# Mutating a nanobody against an HTH bat-type domain-containing protein

The target is an HTH bat-type domain-containing protein from Haloplanus aerogenes, or possibly one domain of it. Its binding site spans a helix, neighbouring strands and adjoining loops.

Target sequence: MARIIPEDTENELMPRAKLRLSVPDAVWIHDISVDHPAVTFQVVATLSSEDNGIALLKVRTADPLPILTEIRERDDITDFDLLWKRDNVTMIQIETTNPLLLFPILKAGVPLQTPFEISDGTAVWVITTSSERLSALGTRLDQAGIEFAIEYVHNEPPDPAEQLLTDRQREVLLAAAAQGYYETPRRITLTELSNSLDIAKATGSDVLHRAEGKILTWFIEEYLSSSAALV

The binder is a 116-residue nanobody that starts as: EVQLVESGGGLVQAGGSLRLFCAASGFTIGDGLTAWLRQAPGKRREWVALISRYGVIVYADSVKDRFTISRDNAKNTVSLQMNSLKPEDTAIYFCARFAKGEPDLWGQGTQVTVSS

Here is the predicted structure of the unmutated complex.
Amino acid sequence: MARIIPEDTENELMPRAKLRLSVPDAVWIHDISVDHPAVTFQVVATLSSEDNGIALLKVRTADPLPILTEIRERDDITDFDLLWKRDNVTMIQIETTNPLLLFPILKAGVPLQTPFEISDGTAVWVITTSSERLSALGTRLDQAGIEFAIEYVHNEPPDPAEQLLTDRQREVLLAAAAQGYYETPRRITLTELSNSLDIAKATGSDVLHRAEGKILTWFIEEYLSSSAALV
Amino acid sequence: EVQLVESGGGLVQAGGSLRLFCAASGFTIGDGLTAWLRQAPGKRREWVALISRYGVIVYADSVKDRFTISRDNAKNTVSLQMNSLKPEDTAIYFCARFAKGEPDLWGQGTQVTVSS
């Protein structure tokens, strides 16, 4: 059946900006991050309302107890849960009465992309939004007295995972996955997959190997390596 | 009615072992975060070990590999097995529970004395 709605003609490339912000002194995580500058706090998810904030965080440190107790003992932390711990990563959920850092971005109507990192009193945001909303965010950050620097602005595809693979690598990989190449036992051989894509077996092998290598390296760095500078 | 009671403290020689118990009454021990803290004479209270309601365990570096925290839901207790005790482990040991929407709950403490 032919599509009656055209492809997203409103899907233009939008500015992607990397902002480095100074976390205000009043925000609960500022002093903790400055007092422990080797510790990285990764905000995995956050939800804010009027005067409450909920955050899911990964705390990356070999010595988590001092960090966790400092968090738990703050007056503006109203709830604290330890969800899991693996290697040097501890996952916590907290509630706070002072979610001050998030107000400027919420007021600007800019979706905050997670995860983002906080370390040594600095937060790093990567956001994709319109030029007008990016300017409004900058103005609101200035009005709130929050120092920031824009490290880059450029137009990019909205999905960083799509930038990891070339169009060809993505095409072949998705076809392989959909046809059961990665199942045990396999539902399709490499020869059959390559034939279905009208490419030589050697080409299919090389494209898949390169795609797999990029994904595995990315996954290892992002989720399996607790001692590397991963995000 | 709602309380934590520590037991198992006492005098022990350096290198020895003790097991502390924290018994909960009037609530389920596994519904919150439970911790052992200690206070030596003239020092601030410090955190020793904790266990979350999901069973996540964290130790202070000074006791790591010597102390083991565990929870027995059937007996409604948390325990602290203390091995290879040192004179610097001498302190009053407190059990505490932290749960959302409830006041922090503390036991009265149990004395551990490690002689050289």

All structures and binding outcomes here are computed predictions, and none is an experimental measurement. Residues are numbered sequentially along each chain, without an antibody numbering scheme. Each step mutates the incumbent, the best binder so far.

## The flanks and centre of the interface

Step 1 combines Y59M and D104I. The binder's Tyr59, in CDR2, grazes target Leu65, while its Asp104, in CDR3, forms a salt bridge with target Arg72. Relative to the incumbent, the pair makes the predicted interaction far weaker. The variant has no reliable placement on the target. Losing the charge pair may contribute, but the two mutations cannot be separated here.

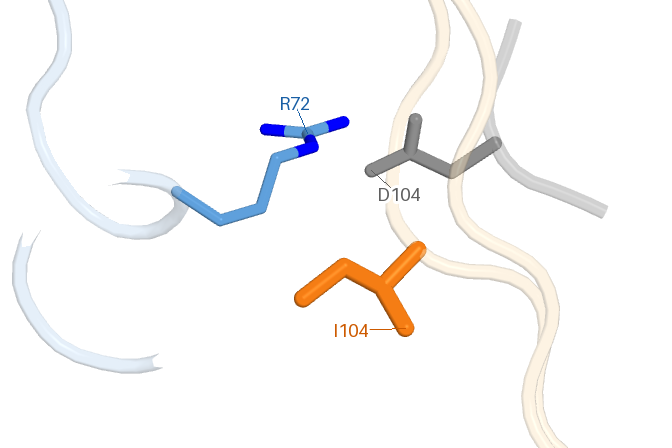
D104I beside target Arg72, with the old side chain gray, the new one orange and the target blue. Here and below, any dashes link polar atoms that lie close in one sampled model; the discussion ignores those that don't recur across predictions.

Step 2 tries L33H in CDR1 and L50F in CDR2, where the leucines rest against target Phe80 and Leu65, respectively. The binder carrying both is predicted to underperform the incumbent by a wide margin. No dependable complex emerges, perhaps because rigid rings fit poorly where the leucines meet these hydrophobic residues.

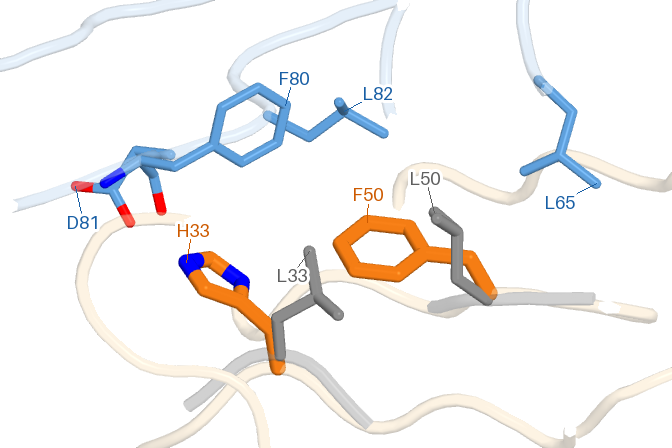
L33H and L50F laid onto the earlier pose, near target Leu65, Phe80, Asp81 and Leu82.

Step 3 pairs L33R with F98W. Binder Leu33 contacts target Phe80, and Phe98 of CDR3 lies against target Arg72. The modelled interface is far worse than the incumbent's, with no trustworthy binding geometry. A charge beside the target's aromatic ring or extra bulk at position 98 could be responsible.

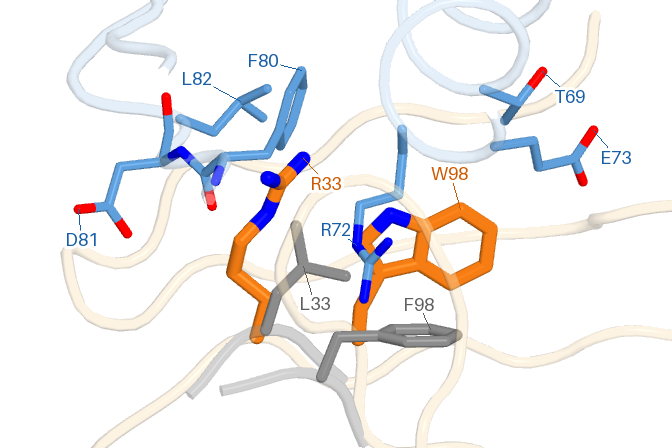
L33R and F98W laid onto the earlier pose, among target residues including Arg72 and Phe80.

Step 4 makes Y59R alone, replacing the tyrosine that brushes target Leu65. The bottom line is much poorer predicted binding. The variant cannot be placed with confidence, and so slight an original contact does not explain so large a loss.

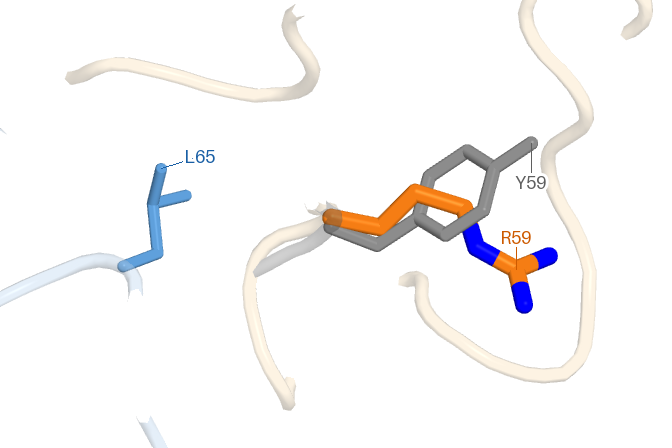
Y59R laid onto the earlier pose beside target Leu65.

## CDR1 and the acidic strand surface

Step 5 introduces T34S in CDR1, where the threonine has no consistent contact with the target. With this mutation, the binder is expected to bind more tightly, and it becomes the incumbent. Serine has no consistent contact either, so any benefit of removing the methyl group is presumably indirect.

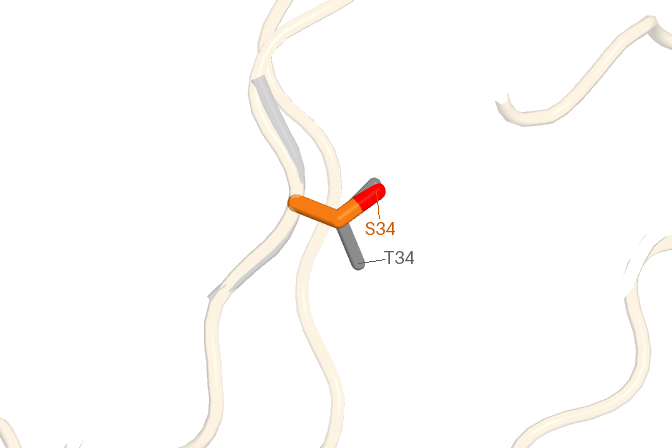
T34S, with no target residue close enough to be drawn.

Step 6 tests R53S in CDR2, where the arginine forms a salt bridge with target Asp81. Compared with the incumbent, the mutation makes the computed interaction far weaker. No credible bound arrangement remains. Serine is short and uncharged, which suggests that reaching this acidic strand with a positive charge matters.

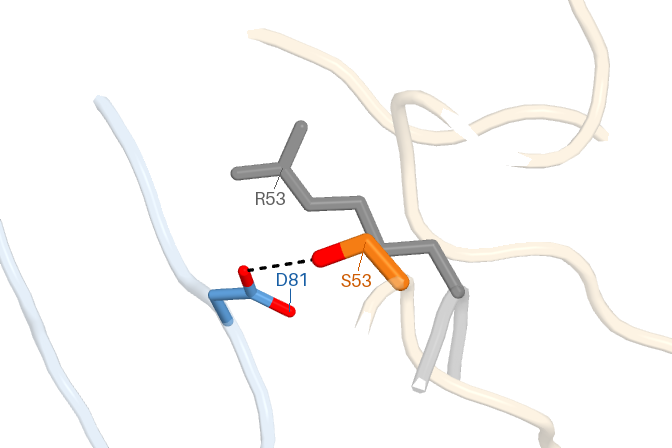
R53S beside target Asp81.

Step 7 makes K100T in CDR3. The lysine lies against target Asp79 and forms a salt bridge with target Glu95. This variant is predicted to underperform the incumbent. Threonine keeps the contact with Asp79 and adds a hydrogen bond to it, which apparently does not repay the lost charge pair.

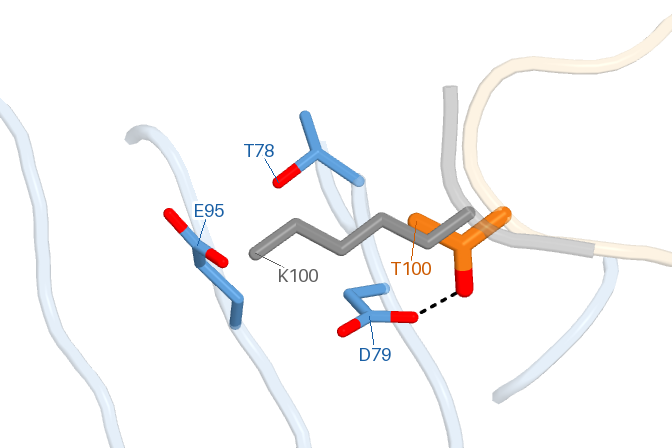
K100T near target Thr78, Asp79 and Glu95.

## CDR2 and the groove between helix and strand

Step 8 combines S52G and Y59T. Binder Ser52 touches target Leu82 and hydrogen-bonds to its backbone, while binder Tyr59 skims target Leu65. The modelled interface is better than the incumbent's, and both mutations carry forward.

Glycine and threonine only graze those same partners, but the binder's Leu33, Leu50 and Val58 now all pack against target Leu82. Removing the serine side chain may let these hydrophobic groups close in, although neither mutation is tested alone.

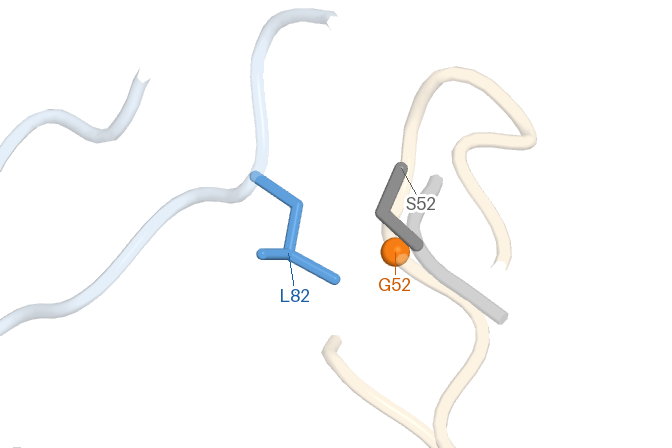
S52G beside target Leu82.

Step 9 tries F98M, replacing the ring that lies against target Arg72. The result is poorer predicted binding. Methionine still contacts that arginine, so the loss may reflect giving up a flat packing surface without gaining a polar interaction in return.

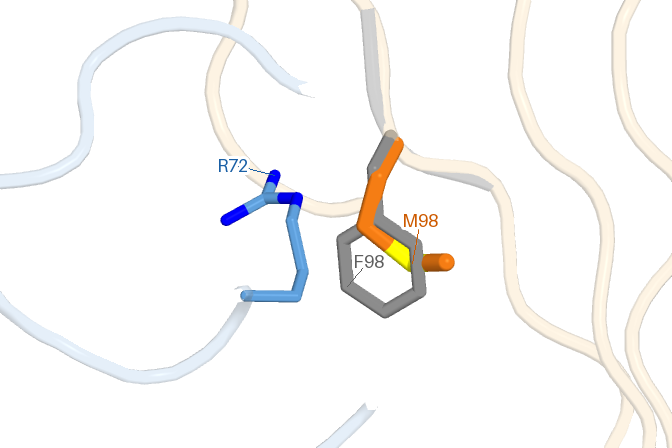
F98M beside target Arg72.

Step 10 joins G52S with Y54R. Binder Gly52 only brushes target Leu82, and binder Tyr54 leans on target Leu83. With both mutations in place, the binder is expected to bind far more loosely, and its position on the target becomes uncertain. Earlier designs accommodate serine at 52, so suspicion falls more on trading the tyrosine ring for a charge, though both may contribute.

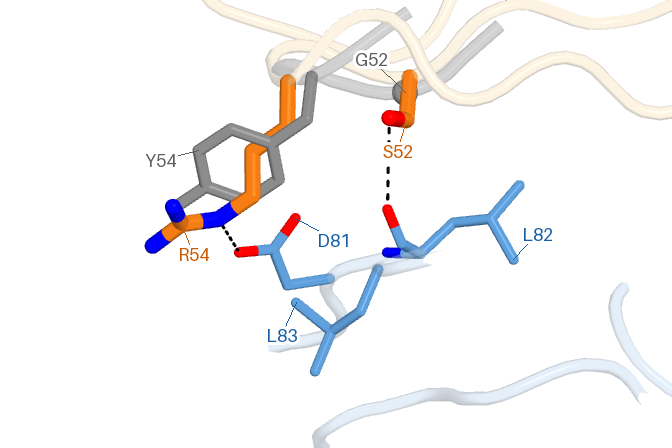
G52S and Y54R near target Asp81, Leu82 and Leu83.

Step 11 makes L33T and Y54N. Binder Leu33 sits against target Phe80 and Leu82, and binder Tyr54 against target Leu83. Relative to the incumbent, the predicted interaction is far weaker.

Threonine scarcely reaches Phe80, while asparagine hydrogen-bonds to the backbone of Leu83. The binder shifts, and its framework Trp47 loses its packing against target Glu73. The smaller polar side chains probably leave the strand's hydrophobic surface poorly covered.

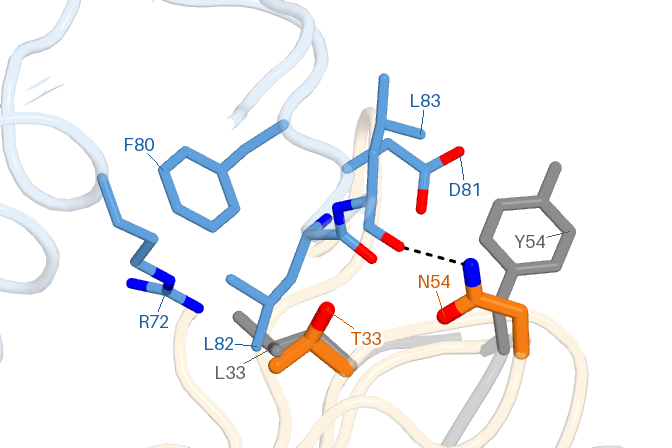
L33T and Y54N among target residues including Phe80, Leu82 and Leu83.

Step 12 pairs G52R with V56I. Binder Gly52 lies just within reach of target Leu82, and binder Val56 nestles against target Leu82, Leu83 and Trp84. This variant is predicted to fall far behind the incumbent, with no reliable complex. Arginine may be too large for the space beside the strand, and isoleucine could add to the crowding.

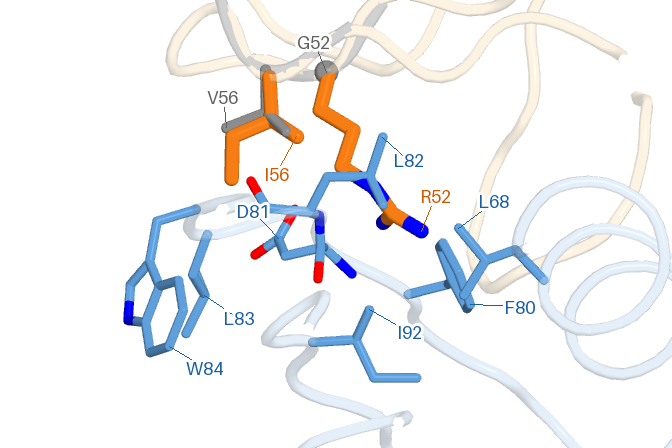
G52R and V56I laid onto the earlier pose, near target residues including Leu82, Leu83 and Trp84.

## The helix end and the adjoining strand

Step 13 introduces I57Y and F98K. Binder Ile57, in CDR2, grazes target Lys85, and binder Phe98 rests on target Arg72. The modelled interface is better than the incumbent's, so both mutations are kept.

Tyrosine makes only glancing contact with target Leu82 and Lys85. Lysine still packs against Arg72 and also hydrogen-bonds to the target backbone at Arg72 and Ile77. Its long chain and terminal amine plausibly suit the exposed carbonyls near a helix end, though this step does not isolate its effect.

Nearby packing moves toward the helix. Binder Trp47 gains contact with target Arg72 but loses its hydrogen bond to Glu73. Binder Leu50 picks up target Leu68 and Thr69, while it and binder Val58 give up target Leu82.

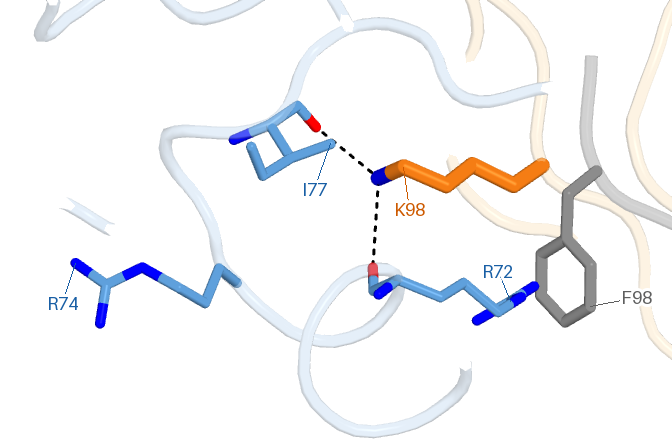
F98K near target Arg72, Arg74 and Ile77.

Step 14 combines R53I and K100H. Binder Arg53 now forms salt bridges with target Asp79 and Asp81, while binder Lys100 touches Asp79 and pairs with target Glu95. The verdict is poorer predicted binding.

Isoleucine keeps the packing and backbone hydrogen bond that arginine makes with Asp81, and histidine still touches Asp79, but the salt bridges disappear. Binder Leu33 and Tyr54 also lose contacts, although binder Trp47 regains its hydrogen bond to target Glu73. As in steps 6 and 7, lost positive charge is a likely cause.

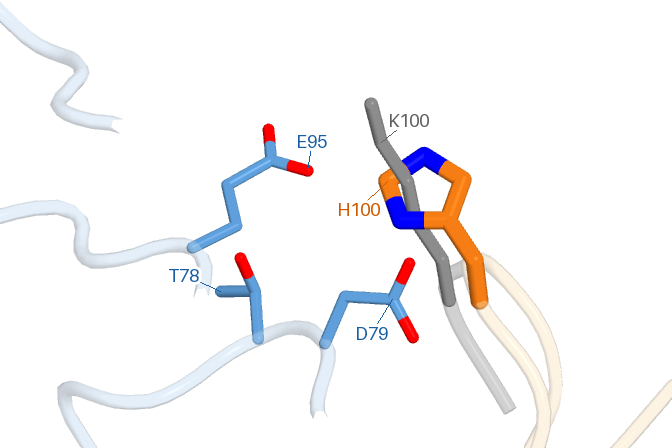
K100H near target Thr78, Asp79 and Glu95.

Step 15 tests L33W with V56T. Binder Leu33 contacts target Arg72, Phe80 and Leu82, and binder Val56 covers target Leu82 through Trp84. Once these mutations are made, the binder is expected to bind more loosely.

Threonine keeps valine's contacts, reaches target Lys85 and hydrogen-bonds to the backbone of target Leu83. Tryptophan misses target Leu82, however, and the binder's Trp47 and Leu50 lose some packing along the helix. The bulky new ring may disturb the fit more than the hydrogen bond helps.

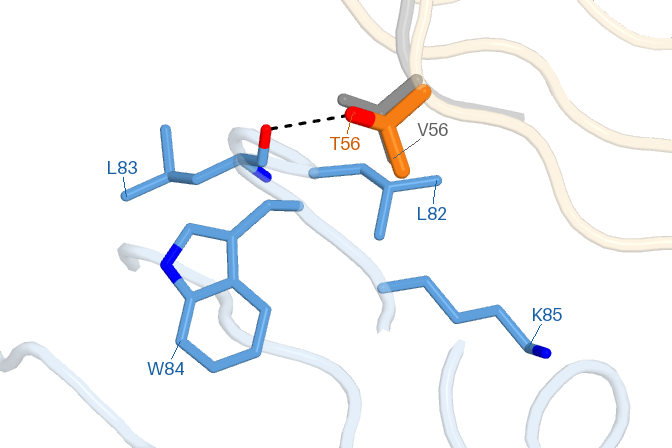
V56T near target Leu82, Leu83, Trp84 and Lys85.

## The whole interface

The best design comes from step 13 and carries T34S, S52G, I57Y, Y59T and F98K. It is predicted to bind far better than the starting nanobody, with a confidently modelled interface.

Final sequence: EVQLVESGGGLVQAGGSLRLFCAASGFTIGDGLSAWLRQAPGKRREWVALIGRYGVYVTADSVKDRFTISRDNAKNTVSLQMNSLKPEDTAIYFCARKAKGEPDLWGQGTQVTVSS

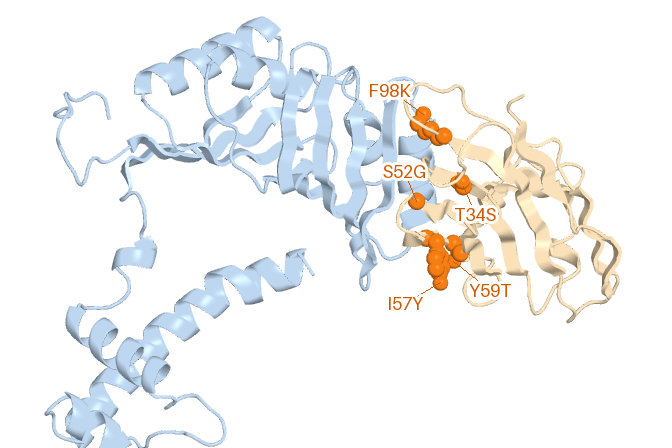
The final complex, with the target pale blue, the binder pale orange and side chains that differ from the start as orange spheres.

The predictions favor a hydrophobic centre. The binder's Trp47, Leu50 and Val58 cover the target helix around Leu65, while its Leu33, Tyr54 and Val56 cover the target strand from Phe80 to Trp84. Every variant replacing binder Leu33, Leu50, Tyr54 or Val56 fares worse, though always with two mutations at once.

Around that centre, they favor long, positive side chains: binder Arg53 and Lys100 for the target's Asp79, Asp81 and Glu95, and binder Lys98, introduced alongside Tyr57, for the backbone near the helix end. Binder Asp104 supplies the opposite charge for target Arg72. Small residues are favored at binder positions 34 and 52, the latter together with threonine at 59.

The changes to avoid, on these predictions, are removing salt bridges, putting arginine at binder position 59, crowding the centre, and giving up hydrophobic packing for an isolated hydrogen bond.